# Substitutions in a nanobody against a bacterial Ig-like domain

The starting design is a 125-residue nanobody that sits on an Ig-like domain-containing protein from Bacillota, using mainly CDR2, CDR3 and nearby framework. All structures and binding effects here are computed, and nothing has been tested at the bench.

Target: MRKWISAAAVGMALMALVSCGKSDHFDPNTLEQSTVGELSSDVTMRLSQEEFRSVPSELSLVITNHTGEEYTYGSEYHLEVYLDDQWYILPAEEELYFTSIGVMLQPDGINSENIAPEEYREHLPAGHYRVVKEFYGAGGEITAAAEFSISE

Starting nanobody: QVQLQESGGGLVQAGGSLRLSCAASGGTVSDYNMGWFRQAPGKEREFVAASRSRLRLLYYADSVRGRFTISRDNAKNTVYLEMNSLKPEDTAVYYCAAASRDGESLWLELVYLFWGQGTQVTVSS

Folding the sequences together gives this model.
């Protein structure tokens, strides 16, 4: 008798826990709702790519100042997920740090930077997400966001 | 309202280490974005480090990156600043501060609502 017959028991440990139901790998009840109000039209952000099959390791942001005012911002950002017609704040998977160096966004200026969403969370389920950043000007803080999707 | 009290300052030789504590009362640190600032004699107060509430996002001034670590102990309602490889330039009064959890530029002193009284750190050469 061969020992590989006992290998037929392998299936019992992994049997049939295929996740069913909607691809909701995030439970809204475990997340905090976004505190972001109305997004600014004064400063806008665009991503170089908006559709992915998995969380990107690198993602370019283009930041545009549509005003004659100057803004200051840093490298910090956070991610949010769209669930049940609302945005929710995603915590980082592990501690993620930023060097907070003020960067100037000149009047009518355009800046770019790269972010690494995979460092924020190594895996993102299929869904709808956004990158959120804040900018500080003479009138106080304003918020901009750029959306992206992860497909199954 | 939350009240903040710093401790752990003192005199240390260059290359040494200190850990500052910020104990909170009248509020819960996990409900706030928490920051550390410092003010050297004759200079304006400057940003050192911050921690977003519940998001595991940490922020450091470039001058302290890799040497300082901000952390929280929610069970003790306390925030820490671990300072390593201290330099004479780190000599200052260190302040703990609390900001609303609404997303903010945490390197800006103006977003902080509540401040401690400060603790002196002196780094001798």
């Amino acid at each position: 008798m061969r020992k590989w017959i006992s290998a037929a028991a392998v299936g019992m440990a992994l049997m049939a826990l295929v996740s069913c139901g909607k691809s909701d790998h995030f439970d809204p009840n475990t997340l905090e709702q976004s505190t972001v109000g109305e997004l600014s039209s004064d400063v806008t952000m665009r991503l170089s790519q908006e559709e992915f099959r998995s969380v990107p390791s690198e993602l370019s942001l283009v930041i545009t100042n549509h005003t004659g005012e100057e803004y200051t911002y840093g490298s910090e950002y956070h991610l949010e997920v769209y669930l049940d017609d609302q945005w929710y704040i995603l915590p980082a998977e592990e501690e993620l740090y930023f060097t907070s160096i003020g960067v100037m966004l000149q009047p009518d200026g355009i800046n770019s930077e790269n972010i690494a969403p995979e460092e924020y969370r190594e895996h993102l389920p299929a869904g709808h997400y956004r990158v959120v950043k804040e900018f500080y000007g003479a009138g106080g803080e304003i918020t901009a966001a750029a959306e992206f999707s992860i497909s199954e | 309202q939350v009240q903040l009290q710093e401790s752990g300052g003192g005199l240390v030789q260059a290359g040494g280490s200190l850990r500052l504590s910020c104990a909170a009362s009248g509020g819960t640190v996990s409900d706030y974005n928490m920051g550390w600032f410092r003010q050297a004699p004759g200079k304006e107060r400057e940003f050192v480090a911050a921690s977003r509430s519940r998001l595991r996002l940490l922020y450091y001034a470039d001058s302290v990156r890799g040497r300082f670590t901000i952390s929280r102990d929610n069970a003790k309602n306390t925030v820490y600043l671990e300072m390593n490889s201290l330099k004479p330039e780190d000599t200052a009064v260190y302040y703990c501060a609390a900001a609303s959890r609404d997303g903010e530029s945490l390197w800006l002193e103006l977003v902080y609502l509540f401040w401690g009284q400060g603790t002196q750190v002196t780094v001798s050469s």

Both chains are numbered sequentially, without an antibody scheme. Nanobody R56, L58 and Y60 pair backbone to backbone with target L96, F98 and S100, much like an added β-strand. Nanobody R54 and R101 form salt bridges with target E32. In CDR3, W107 lies against target T72, Y73 and S100 and hydrogen-bonds to E76, while L108 rests on target Y136.

Each variant is built on, and compared with, the best design so far: the incumbent.

## L57I+G103K

L57I+G103K is a better predicted binder than the start and becomes the incumbent. In CDR2, isoleucine keeps leucine's contacts with target F98 and Y120 but loses L96. In CDR3, glycine only grazes the target, whereas lysine forms a salt bridge with its E141. A positive charge beside this acidic patch is a plausible source of the gain, though neither substitution is tested alone.

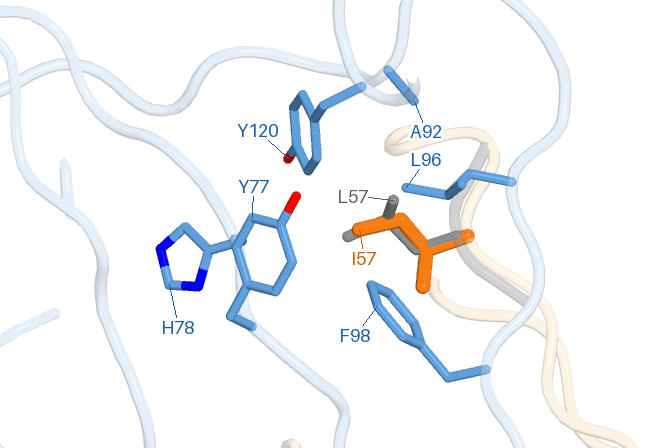
L57I near target L96, F98 and Y120, with the old side chain gray, the new one orange and target residues blue. Throughout, dashed lines are the polar contacts of just the one model drawn; the discussion ignores those that don't recur across predictions.

## S53P

S53P comes out ahead in the prediction and is carried forward. Neither residue at this CDR2 position holds a steady target contact. Nearby, nanobody L55 shifts from target P91 to H78, and I57 leaves target Y120. Proline restricts the backbone, so it may work indirectly by shaping the loop.

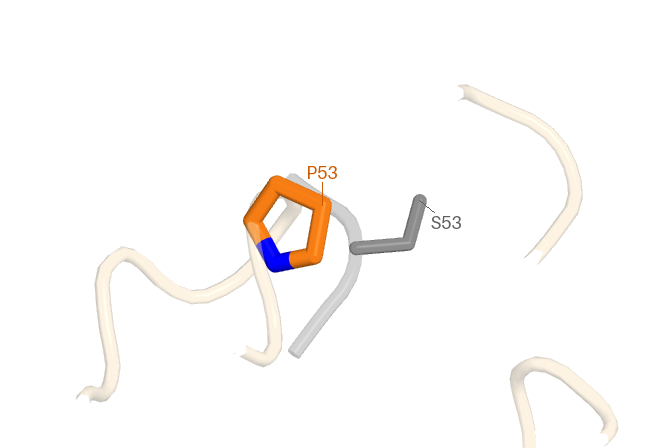
S53P, with no target residue close enough to draw.

## E104H+L110R

E104H+L110R is predicted to diminish binding sharply, and the incumbent stays. Both sit in CDR3. Nanobody E104 hydrogen-bonds to target H78, despite lying near the like-charged E134. Histidine gives up H78 for E134 and E141, and nanobody K103 loses its salt bridge. R110 keeps leucine's contact with target Y136 and adds a hydrogen bond. This variant alone cannot apportion the loss.

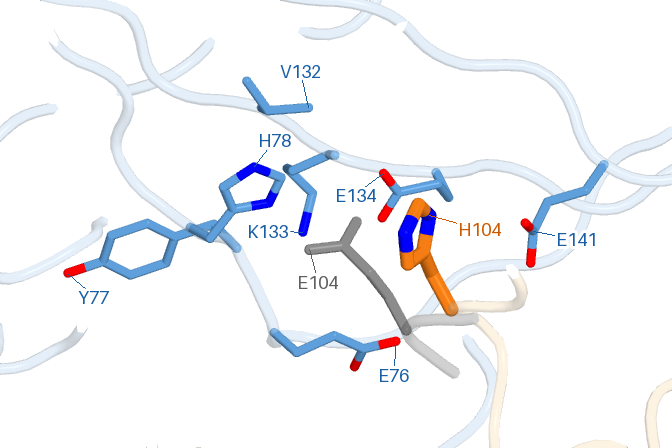
E104H near target H78, E134 and E141.

## D102P+S105P

D102P+S105P is a far poorer predicted binder and is dropped. In the incumbent, D102 sits near the like-charged target E141, and S105 hydrogen-bonds to target E76 and touches Y136. The variant cannot be placed reliably, so its contacts are unknown. The prolines remove backbone hydrogen-bond donors and may force CDR3 out of shape.

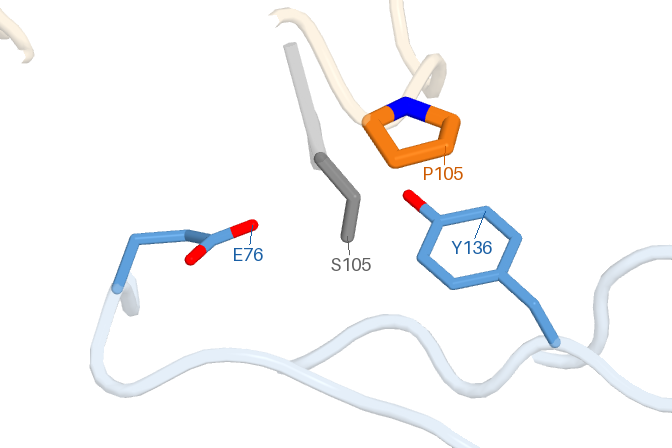
S105P near target E76 and Y136.

## E104H

On its own, E104H comes out far behind in the prediction and is not kept. Histidine again lies against target E134 and E141, the hydrogen bond to H78 disappears, and nanobody K103 loses E141. This substitution is therefore enough for a large loss. Removing an acid from beside an acid looks attractive, but the glutamate apparently helps hold CDR3 in a productive position.

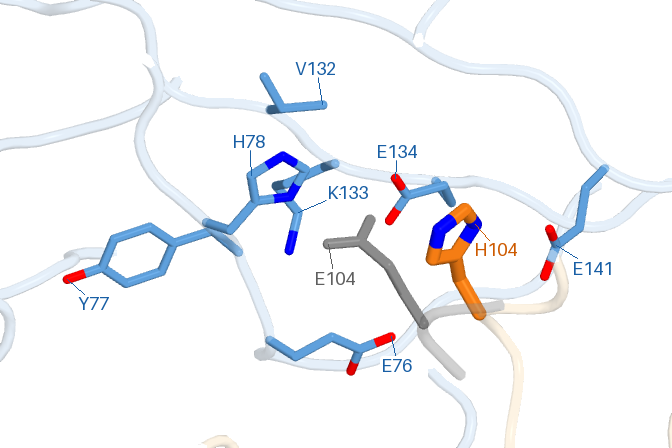
E104H among target E76, H78, E134 and E141.

## R56G+K103R

With R56G+K103R, predicted binding diminishes greatly, so the incumbent stands. Glycine preserves the backbone pairing with target L96 but loses arginine's hydrogen bond to the A92 backbone, along with its proximity to the like-charged R121. R103 looks well connected, bridging target E134 and E141 and hydrogen-bonding to Y136. I suspect glycine loosens the paired CDR2 segment, although arginine could also be at fault.

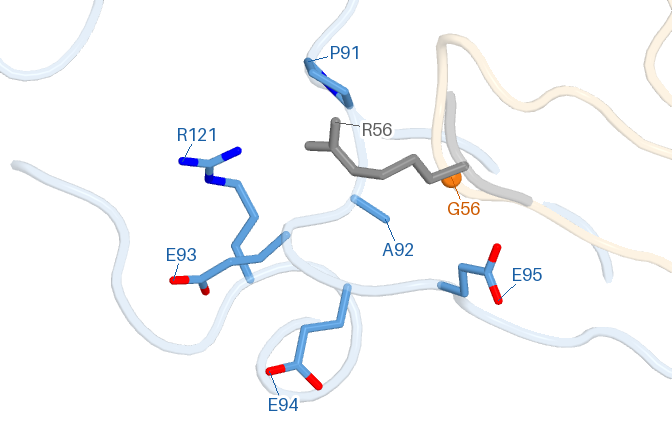
R56G near target P91, A92 and R121.

## R54E+I57Y+W107I

R54E+I57Y+W107I is a much poorer predicted binder and is set aside. E54 turns the salt bridge with target E32 into a like-charge encounter. Isoleucine at 107 reaches only target S100 and I101, abandoning tryptophan's broad contact with T72 to G74 and its hydrogen bond to E76. Y57 extends beyond target F98 to Y77, H78, L96 and Y120, but any benefit seems outweighed.

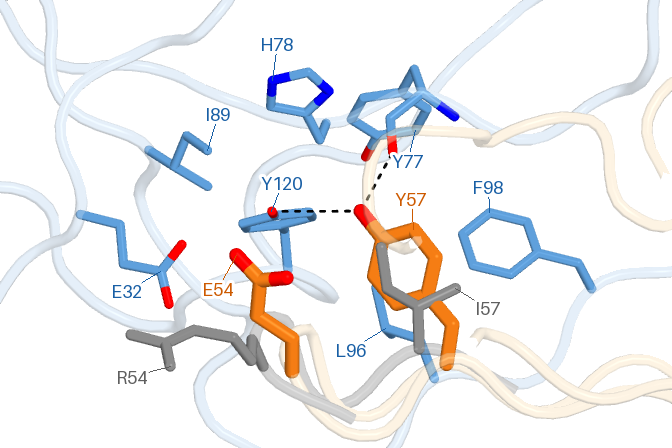
I57Y and R54E near target E32, Y77, F98 and Y120.

## R52N+L110R+V111L

R52N+L110R+V111L is predicted to boost binding, making it the new incumbent. In CDR2, R52 only brushes target H78, and asparagine has no steady contact. In CDR3, R110 sits more loosely by target Y136 than leucine does, while L111 retains valine's packing on that ring. Elsewhere, nanobody R56 gains target P91 and E104 settles against H78, while L55 leaves I89. The contacts offer no clear explanation for the gain.

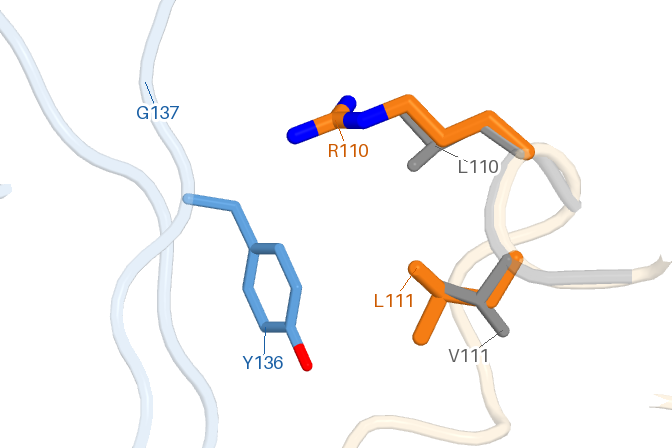
L110R and V111L near target Y136 and G137.

## R54K+I57D+S105F

R54K+I57D+S105F falls far behind in the prediction and is discarded. It has no trustworthy modelled placement, so I can reason only from the incumbent. Lysine keeps the charge facing target E32, but aspartate puts a charge where isoleucine meets target F98, and phenylalanine cannot supply serine's side-chain hydrogen bond to target E76.

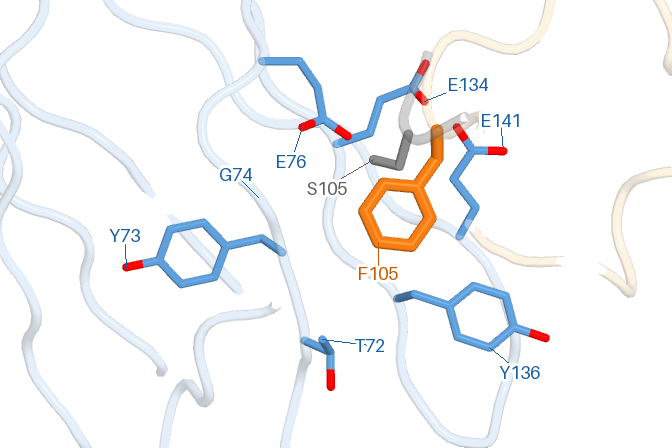
S105F near target E76, E134 and Y136.

## L108Q

L108Q leaves predicted binding about level, and the incumbent is retained. Glutamine lies on target Y136 as leucine does, although nanobody R56 loses its contact with P91. This CDR3 position apparently does not require a purely hydrophobic side chain.

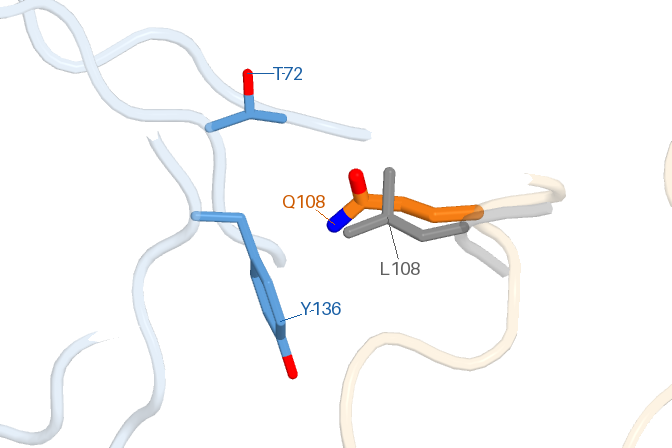
L108Q near target T72 and Y136.

## R56K

R56K makes little difference to the prediction and is not adopted. Lysine loses the P91 contact and the hydrogen bond to the target's A92 backbone, but rests against A92 and keeps the pairing with L96. That hydrogen bond thus looks dispensable, and its loss is unlikely to explain R56G+K103R.

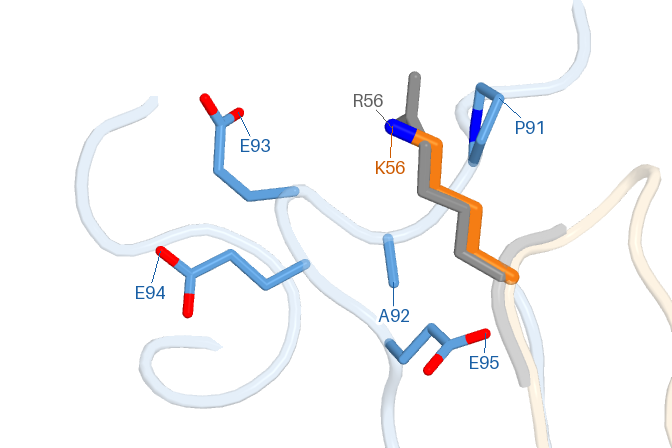
R56K near target P91, A92 and E95.

## Y59H

Y59H is about as good a predicted binder as the incumbent, which stays. Tyrosine at this CDR2 position touches target E76 and F98, and the smaller histidine keeps only E76. Its contact with F98 seems to contribute little.

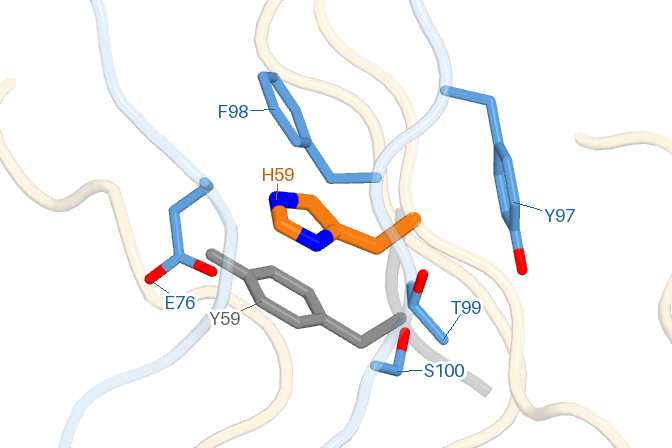
Y59H near target E76 and F98.

## L108E

Predicted binding is essentially unchanged by L108E, so it is not carried forward. Glutamate still lies on target Y136. The salt bridges from nanobody R54 and K103 disappear, while L58 gains target Y97 and Y60 regains backbone pairing with F98. These changes may offset one another, or those bridges may be individually expendable.

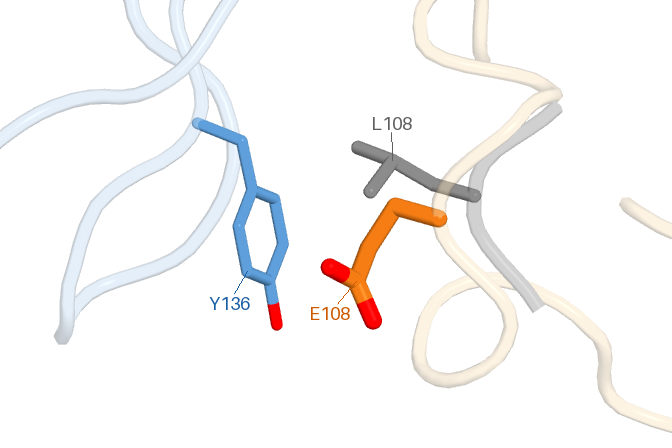
L108E beside target Y136.

## Y59L+D102S+S105F

Y59L+D102S+S105F comes out behind in the prediction and is not kept. L59 holds tyrosine's contacts and adds target S100, and S102 removes a negative charge near target E141. F105 touches target E76 but loses serine's hydrogen bond to it and the Y136 contact. Nanobody W107 also leaves target G74, and R54 loses its salt bridge. Bulk at 105 may disturb CDR3, though it is not isolated.

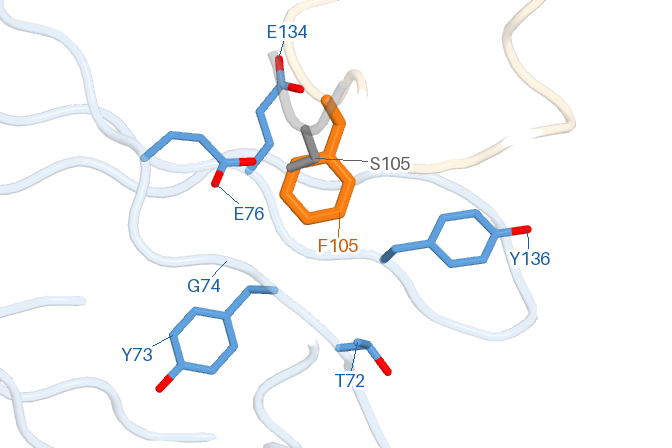
S105F near target G74, E76 and Y136.

## R54Y+S105T+L111Y

R54Y+S105T+L111Y is a poorer predicted binder, leaving the incumbent in place. Y54 trades the salt bridge with target E32 for hydrogen bonds to the E32 and I89 backbones and wider packing. T105 hydrogen-bonds to target E134 instead of E76, and Y111 stays on Y136 while adding a hydrogen bond to E141. Nanobody W107 again leaves target G74. The new interactions apparently fail to make up for those displaced.

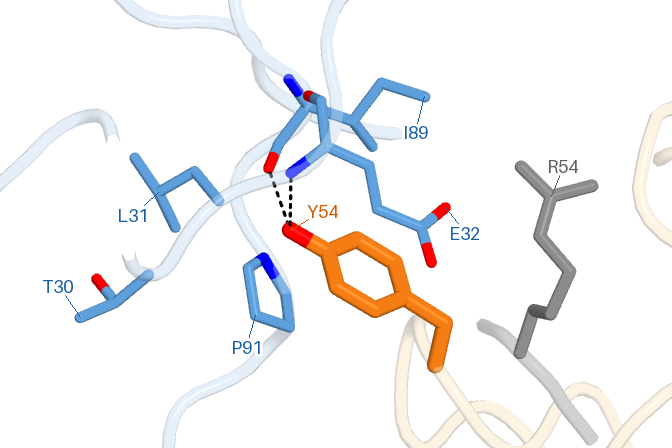
R54Y near target E32, I89 and P91.

## The final design and what the target wants

The best design carries R52N+S53P+L57I+G103K+L110R+V111L. It is a far better predicted binder than the start, with a confidently modelled interface.

Final nanobody: QVQLQESGGGLVQAGGSLRLSCAASGGTVSDYNMGWFRQAPGKEREFVAASNPRLRILYYADSVRGRFTISRDNAKNTVYLEMNSLKPEDTAVYYCAAASRDKESLWLERLYLFWGQGTQVTVSS

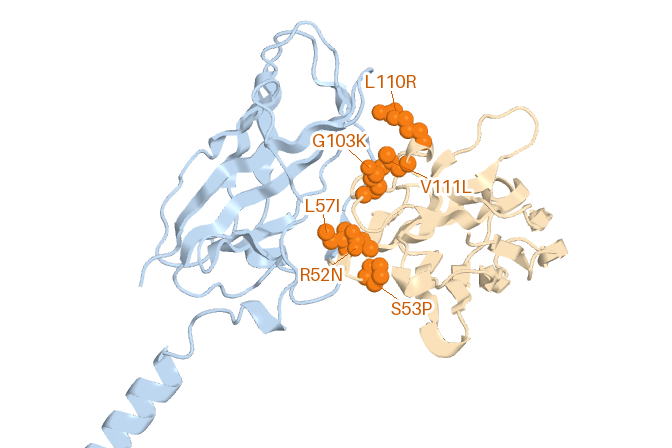
The final complex, with the target pale blue, the nanobody pale orange and substituted side chains as orange spheres.

The predictions favor a CDR2 that pairs its backbone with target L96 and F98, supported by proline at nanobody 53 and a hydrophobic residue at 57. Position 56 accepts arginine or lysine. Positive side chains at nanobody 54, 101 and 103 suit target E32 and E141, although no single bridge is shown to be essential.

In CDR3, the clearest preference is for glutamate over histidine at 104, facing target H78. The predictions also favor keeping the small, polar S105 and the broad ring of W107 by target E76, though both are changed only in combinations. Leucine at nanobody 111 rests on target Y136. There is latitude at 108, which takes glutamine or glutamate, and at 59, which takes histidine.

Besides E104H, the things to avoid are inferred from combined substitutions: prolines at 102 and 105, bulk at 105, glycine at 56, and acids at 54 or 57. On this surface, added contacts do not reliably mean better predicted binding.